The target was a DUF3225 domain-containing protein from Micromonosporaceae.

Target sequence: MEIDRADVVAEVTTAFAGYEQALVDGDAERICGYFWDSDRTVRFGLADHQYGLEEQRKWRAAQPPLPPGRRLVDPVITTFGLDLAVVTTRFGYVGTAATGRQTQTWVRLPVGWRIVTAHVSEPLPAAPEV

Starting antibody Fv, with VH and VL each numbered sequentially: VH: EVQLVESGAEVKKPGSSVKVSCKASGYTFTDHSIHWVRQAPGQGLEWMGGISPRNGQTYYAQKFQGRVTITADESTSTAYMELSSLRSEDTAVYYCARDLGLDLDDEEVWGQGTTVTVSS VL: QSALTQPASVSGSLGQSVTISCTGTSSNIGGKNPASWYQQHPGKAPNLMIYETTRMSGVSNRFSGSKSGNTASLTISGLQAEDEADYYCSSYLVLNRYVFGGGTKLTVL

Predicted starting complex, target first:
């Protein structure tokens, strides 16, 4: 199994950029188009979770737009063979102190690269010093 | 205080390469990307590329792909931009800039600029 | 070439308002990507003035930014002599890439 084969990394990079643009645009239909269309697709958000893409469609249709100024910090794309990738990044919005992290598992399906599992988290506040 | 200090002016011949340094201080070097922007005499700003120092990930403008190499040395908090196969139209001031980051209380900081002159 | 189009020059009289436009495409400004405005005086590095609609620390409230469709706009009210400078728009593209407009020379009459 070859890790980070250059052409595979390039394909996943293109797919991830498309997803991030759809997210910045607030285009719920395009965002969902990057996910595996299955009852088995799972997304854990900061305060929410969706089992299956249909739950995600409903959830995203009800969401307000993201804040402006979204930026990524230290994105990492790692590919394993031809058909599997893990993408991680930190993200934030200019003017806010809160930052988040996201992990996505991407799989090359017959229809193209799709997110099959996604997880978003936020660091806990530092423990009080006693 | 956040500072970016660039290397001194360069005079180069066509066909050679130039490597400009950008020494960062006053912040944790791996917390911000460093970008390179050039400006030819009397012309506009042109983004060349950037680097994330934490993982070495680079981003290049298509115009410069294949001629520019951006690197960072975390141990010295220094970023570098090397432009190869120089031509007279590469005569410009080359700026490094630390991006805004995720917090508005952080600032975007620019180096003083490095003049590179390409002539015979 | 620049993906962001600015007028080459604009002018206004002391105390008036001017607006500088920056027209992009659905891949940048129209795609809700952040737009920024820079001021550059002769012989100096550019200075970030506005990120989206947020003024940077120390920037006068005479400067404001807005976006509609594929166009970002910088409005400068109450023009003063020191506002005479070059102004550049920029867009942050996903995955930490940038593009600049061609720049606009503001002349204060």

All structures and changes in binding described here came from a computational model that assessed predicted interfaces; none was measured.

## Design 1: VH S52T

The mutation VH S52T left predicted binding unchanged. In CDR-H2, serine had formed a hydrogen bond with target D74, whereas threonine rested against the same residue without that bond. The two interactions appeared roughly interchangeable, and the starting design remained the parent.

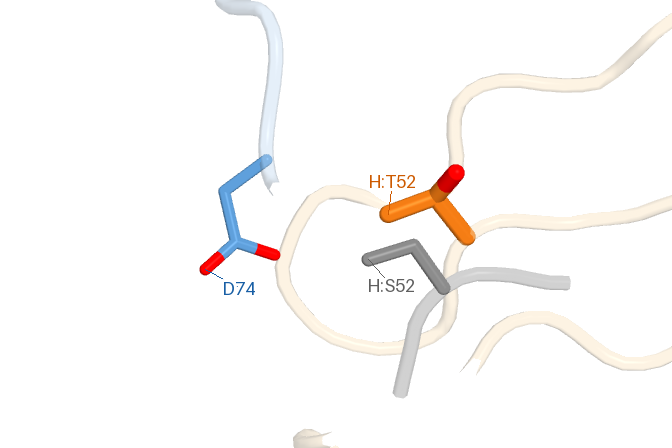
VH S52T beside target D74, with the old side chain in gray, the new one in orange and the target in blue. Dashes in these pictures mark polar contacts in a single prediction; the text goes by what most predictions agree on, which may be fewer bonds.

## Design 2: VH D103N

VH D103N, in CDR-H3, made no appreciable difference to the modelled interface and was not kept. The aspartate had no stable contact with the target, and the asparagine only grazed target T96, while neighbouring VH L102 lost its contact with target R71. The negative charge here therefore seemed dispensable.

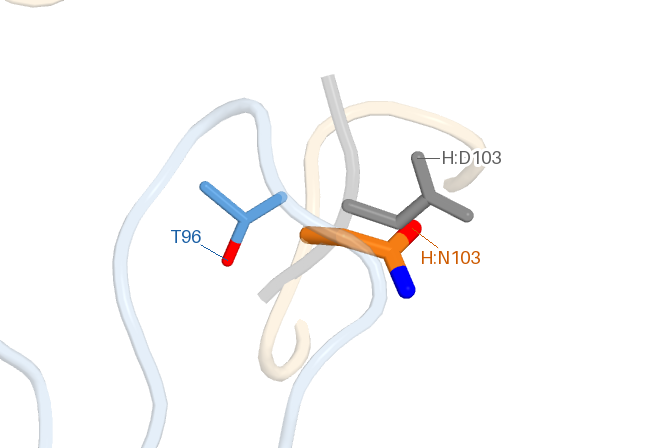
VH D103N, shown with target T96.

## Design 3: VL Y51L

With the framework mutation VL Y51L, the design was predicted to bind about as well as the parent. Leucine preserved the hydrophobic contact with target V94 but, lacking a hydroxyl, gave up the hydrogen bond to target R71. VH L102 also lost contact with that arginine. The contacts did not explain why these losses were tolerated. The parent kept its tyrosine.

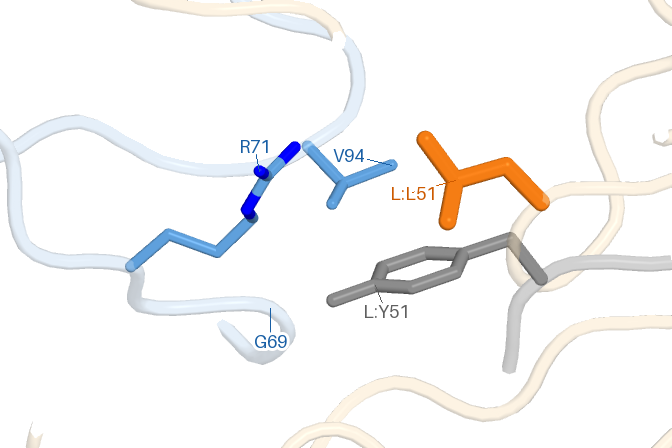
VL Y51L among target G69, R71 and V94.

## Design 4: VH Q57F

Predicted binding was improved by VH Q57F. This CDR-H2 glutamine had made no lasting contact, whereas phenylalanine lay against target P75 and I77. VL N96 also gained a hydrogen bond to the backbone of target L72. Covering two nonpolar side chains with an aromatic ring probably accounted for much of the gain, and this design became the parent.

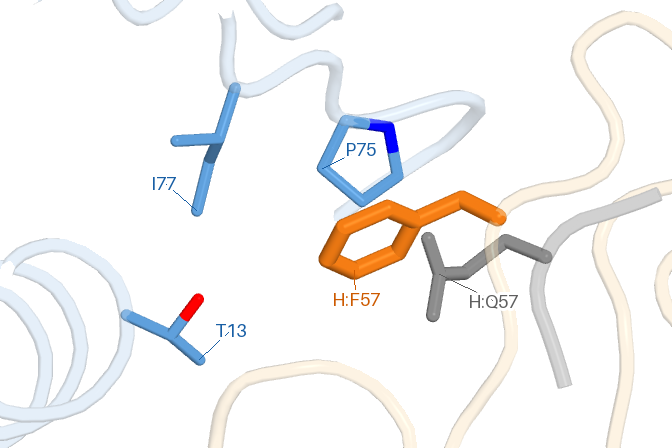
VH Q57F with target T13, P75 and I77.

## Design 5: VL L95Y

The modelled interface deteriorated with VL L95Y, in CDR-L3. Leucine had sat against F16 and A17 of a target helix. Tyrosine kept target F16, lost A17 and reached T13, P75 and I77, while VH Y59 gained contact with target P75. The larger, more polar ring may have fitted the helix surface less well despite its wider reach. Leucine was retained.

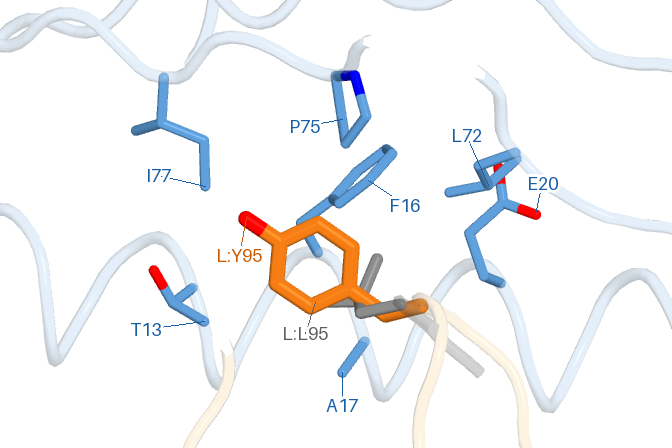
VL L95Y near target T13, F16, A17, P75 and I77.

## Design 6: VH L104W

VH L104W was not expected to alter affinity. The CDR-H3 leucine had contacted V94 and G95 in a target loop, and tryptophan extended this footprint to target Y93 and T96. VH L102 additionally met target R90 and F91, and VL Y51 leaned on target R71. The broader contact brought no evident advantage, and the mutation was set aside.

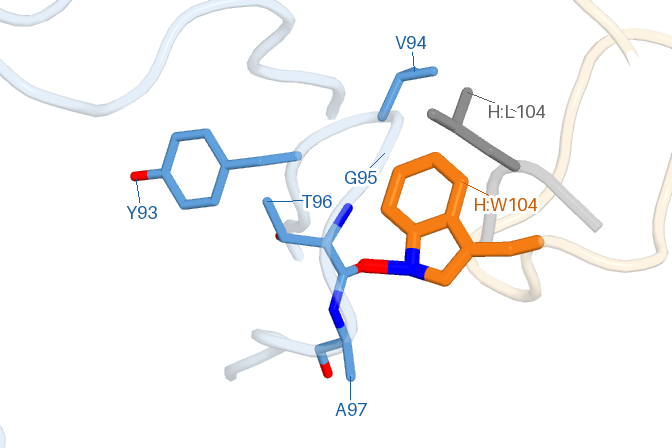
VH L104W along target Y93 to A97, with the old binder superimposed on the new pose.

## Design 7: VH S52K/VL Y92Q

The double mutant VH S52K/VL Y92Q was predicted to bind far worse and was discarded. The lysine lost serine's hydrogen bond to target D74 and scarcely engaged it, despite their opposite charges. In CDR-L3, tyrosine had lain against target R71 and hydrogen-bonded to the backbone of target L72; glutamine merely brushed target R70 and R71. VH L102 also lost contact with target V73. The penalty could not be apportioned between the mutations.

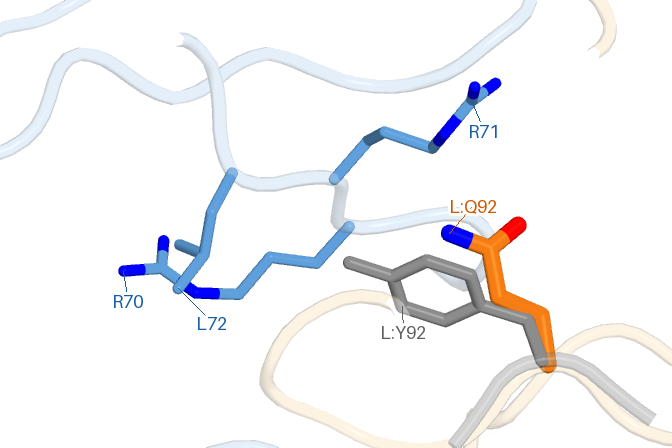
VL Y92Q beside target R70, R71 and L72.

## Design 8: VL S27Y

Predicted binding was unchanged by VL S27Y, in CDR-L1. Serine and tyrosine alike made only marginal contact with target Q21. At this edge of the interface, the ring apparently found no surface to cover, and the parent stayed as it was.

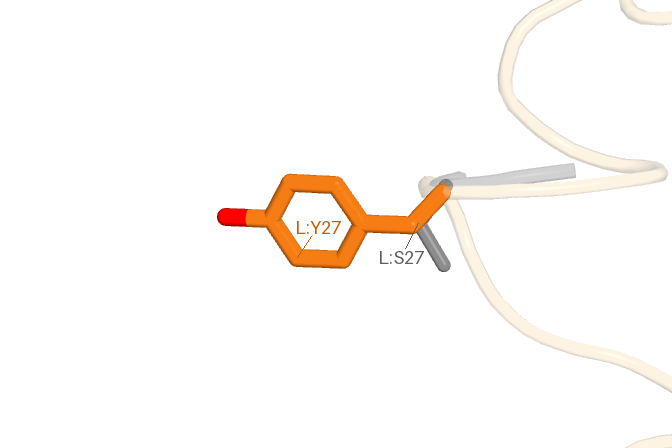
VL S27Y, with no target residue near enough to be drawn.

## Design 9: VH L104V

VH L104V neither improved nor weakened the modelled interface and was not carried forward. Contact shifted from target V94 and G95 to T96 and A97, and VH L102 and VL Y51 gained the same contacts as in the tryptophan variant. With leucine, tryptophan and valine all comparable, this target loop seemed to accept hydrophobic partners of quite different sizes.

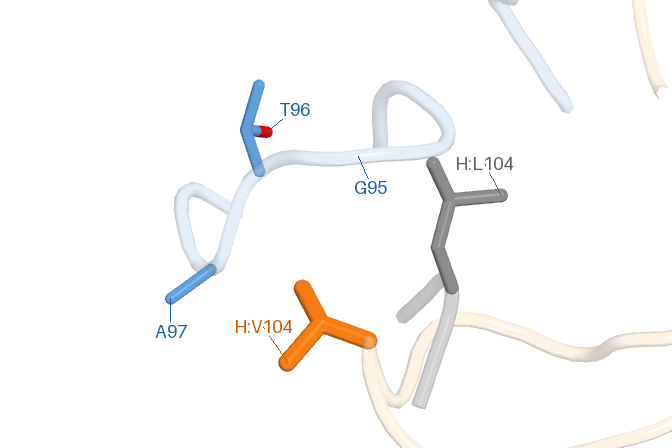
VH L104V with target G95, T96 and A97, the old binder overlaid on the new pose.

## Design 10: VL G31K

VL G31K, in CDR-L1, was expected to enhance affinity. Glycine had only skimmed target Q21, V24 and D25, whereas lysine lay against D25 and formed a salt bridge with it. VH N55 also gained contact with target D74. A long, positively charged side chain plausibly engaged a carboxylate that glycine could not, and the mutation joined the parent.

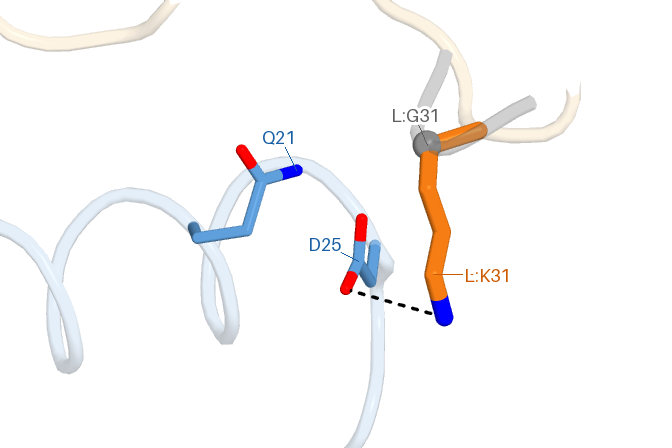
VL G31K, shown with target Q21 and D25.

## Design 11: VL K31H

At the same position, VL K31H left predicted binding about level with the parent. Histidine stayed against target D25 and replaced the salt bridge with a hydrogen bond, suggesting that a well-placed polar interaction could serve as well as a full charge pair. Lysine remained in the parent.

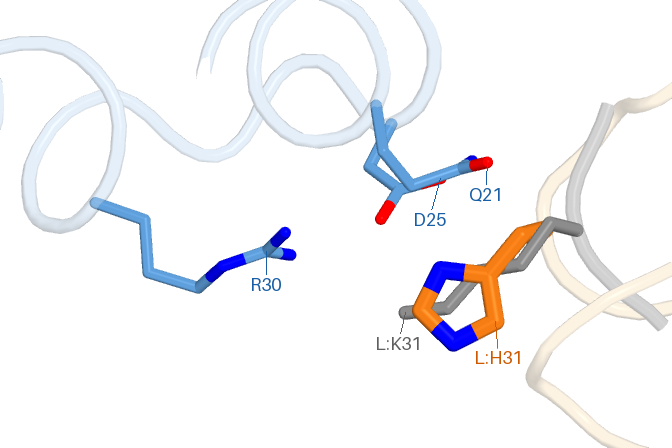
VL K31H near target Q21, D25 and R30.

## Design 12: VL K31R

VL K31R reduced predicted binding and was not adopted. Arginine still touched target D25 but formed neither lysine's salt bridge nor histidine's hydrogen bond. Taken with the glycine result, this suggested that a direct polar bond to the aspartate mattered more than positive charge alone.

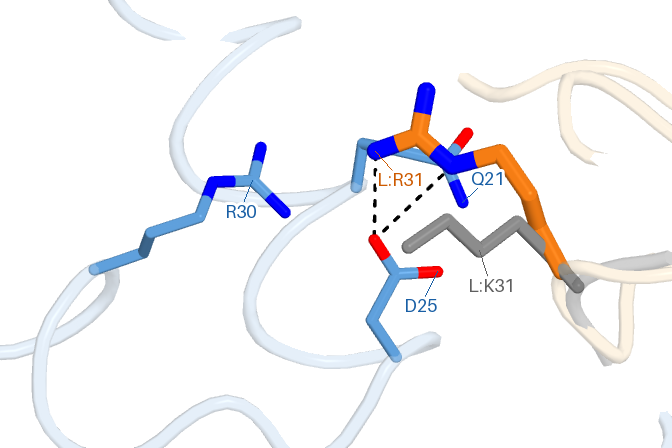
VL K31R alongside target Q21, D25 and R30.

## Design 13: VH L102N

The design carrying VH L102N was predicted to bind worse. In the parent, this CDR-H3 leucine nestled among target R71, V73, G92, Y93 and V94, and its backbone hydrogen-bonded to that of target G95. Asparagine retained only the contact with target V73. A polar amide was probably a poor match for a surface offering mainly nonpolar contact, and leucine was kept.

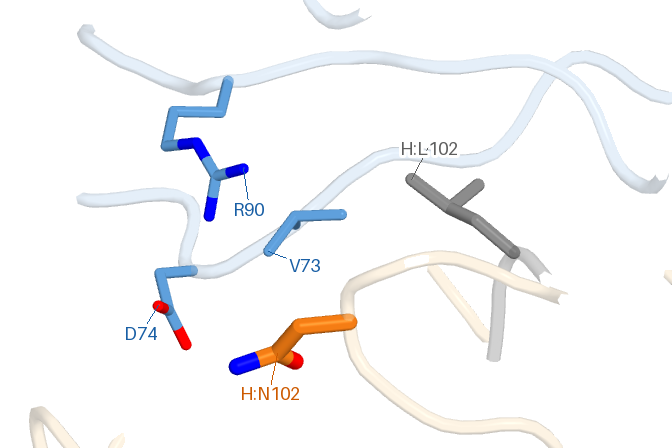
VH L102N with target V73, D74 and R90, the old binder superimposed on the new pose.

## Design 14: VH S33E

The modelled interface improved with VH S33E, in CDR-H1, and this design became the parent. Neither serine nor glutamate made a stable target contact, so direct interactions did not explain the result. Elsewhere, VH Y59 settled against target P75 and VL N96 against target L72, while VL N33 lost its hydrogen bond to target Q21. The effect may have been indirect.

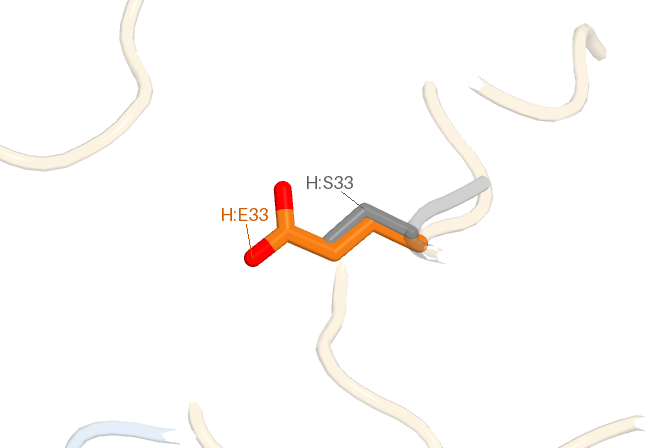
VH S33E, with no target residue close enough to appear.

## Design 15: VH N55T/VL P34D

Together, VH N55T/VL P34D improved predicted binding, and both were carried forward. In CDR-H2, threonine kept asparagine's contacts with target D74 and V76 and its hydrogen bond to the P75 backbone, but lost the bond to the D74 backbone. In CDR-L1, proline had grazed target G69, and aspartate had no steady partner.

The gain may have arisen elsewhere. VL K32 hydrogen-bonded to the backbone of target L66, and target R71 acquired a hydrogen bond from VL Y51 and a salt bridge with VL E52, although VH L102 lost contact with target V94. Neither mutation was tested alone, so neither could be credited separately.

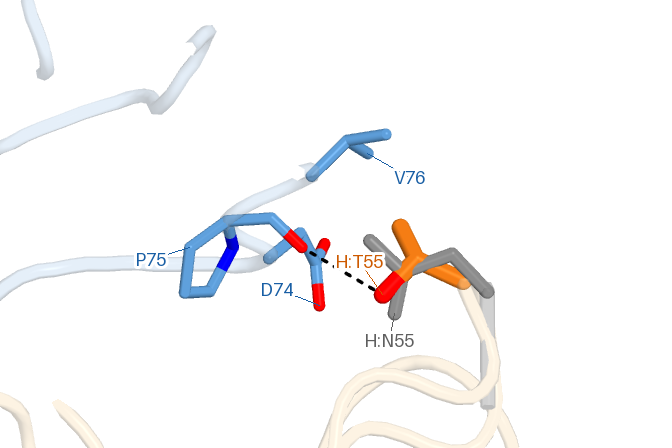
VH N55T beside target D74, P75 and V76.

## Design 16: VL Y92K

VL Y92K was expected to reduce affinity. Like tyrosine, lysine lay against target R71, but it brought a positive charge close to the arginine. Repulsion and loss of the aromatic ring probably both contributed; the latter would also fit the earlier double mutant with glutamine here. Tyrosine stayed in the parent.

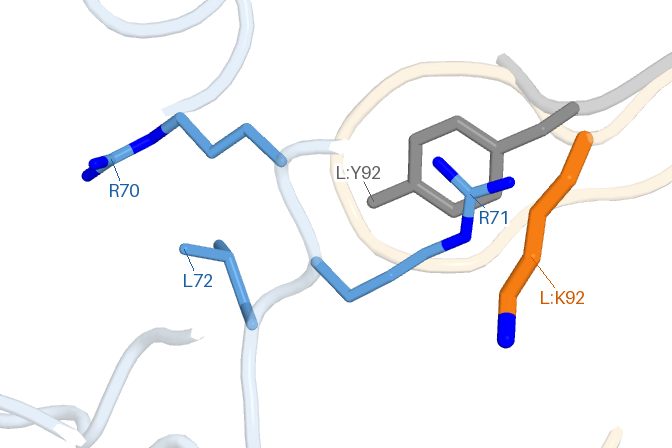
VL Y92K with target R70, R71 and L72.

## Design 17: VL S27H

Predicted binding was essentially unchanged with VL S27H. Serine had no consistent target contact in this parent, whereas histidine touched target Q21 and hydrogen-bonded to it. A peripheral hydrogen bond may gain little over bonds to water, and, like tyrosine before it, histidine was not retained.

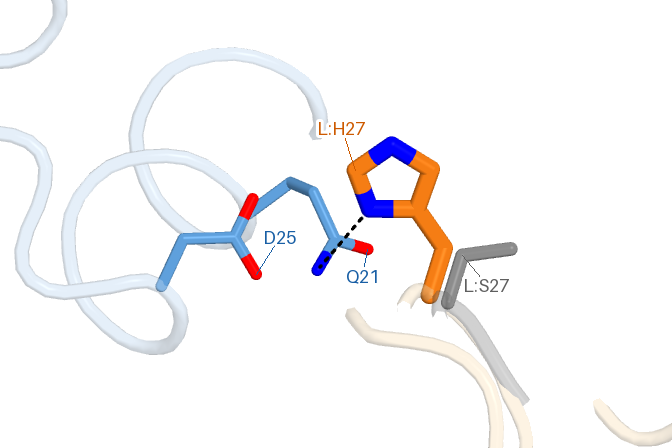
VL S27H near target Q21 and D25.

## The resulting design and the target's preferences

Design 15 was the best overall, combining VH S33E/N55T/Q57F with VL G31K/P34D. It was predicted to bind far better than the starting design, and its interface was modelled with confidence.

Final sequence: VH: EVQLVESGAEVKKPGSSVKVSCKASGYTFTDHEIHWVRQAPGQGLEWMGGISPRTGFTYYAQKFQGRVTITADESTSTAYMELSSLRSEDTAVYYCARDLGLDLDDEEVWGQGTTVTVSS VL: QSALTQPASVSGSLGQSVTISCTGTSSNIGKKNDASWYQQHPGKAPNLMIYETTRMSGVSNRFSGSKSGNTASLTISGLQAEDEADYYCSSYLVLNRYVFGGGTKLTVL

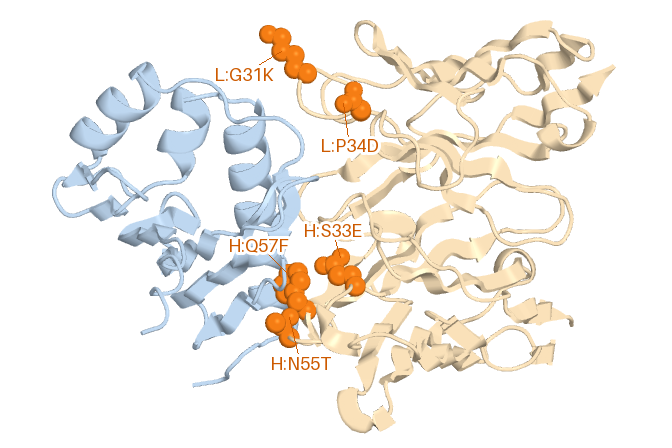
The whole final complex, with the target in pale blue, the binder in pale orange and side chains that differ from the start as orange spheres.

The predictions favored a binder centred on the target segment from R71 to I77. Target R71 was best met by aromatic and acidic residues: VL Y92, VL E52 and VL Y51, although the last had tolerated leucine early on. Target D74 and the P75 backbone took polar partners in VH S52, R54 and T55. Nonpolar surfaces suited an aromatic ring at VH 57 over target P75 and I77, leucine at VH 102 against target G92 and Y93, and leucine at VL 95 against target F16.

At VL 31, the predictions favored lysine or histidine bonding to target D25, though that contact was not among those of the final model. Acidic residues at VH 33 and VL 34 accompanied gains without steady contacts of their own, the latter only together with VH N55T.

The models disfavored a positive charge at VL 92, asparagine at VH 102, tyrosine at VL 95, arginine at VL 31 and, most strongly, the combination VH S52K/VL Y92Q. Larger side chains at VH 104 or VL 27 brought no predicted benefit, even when they added contacts.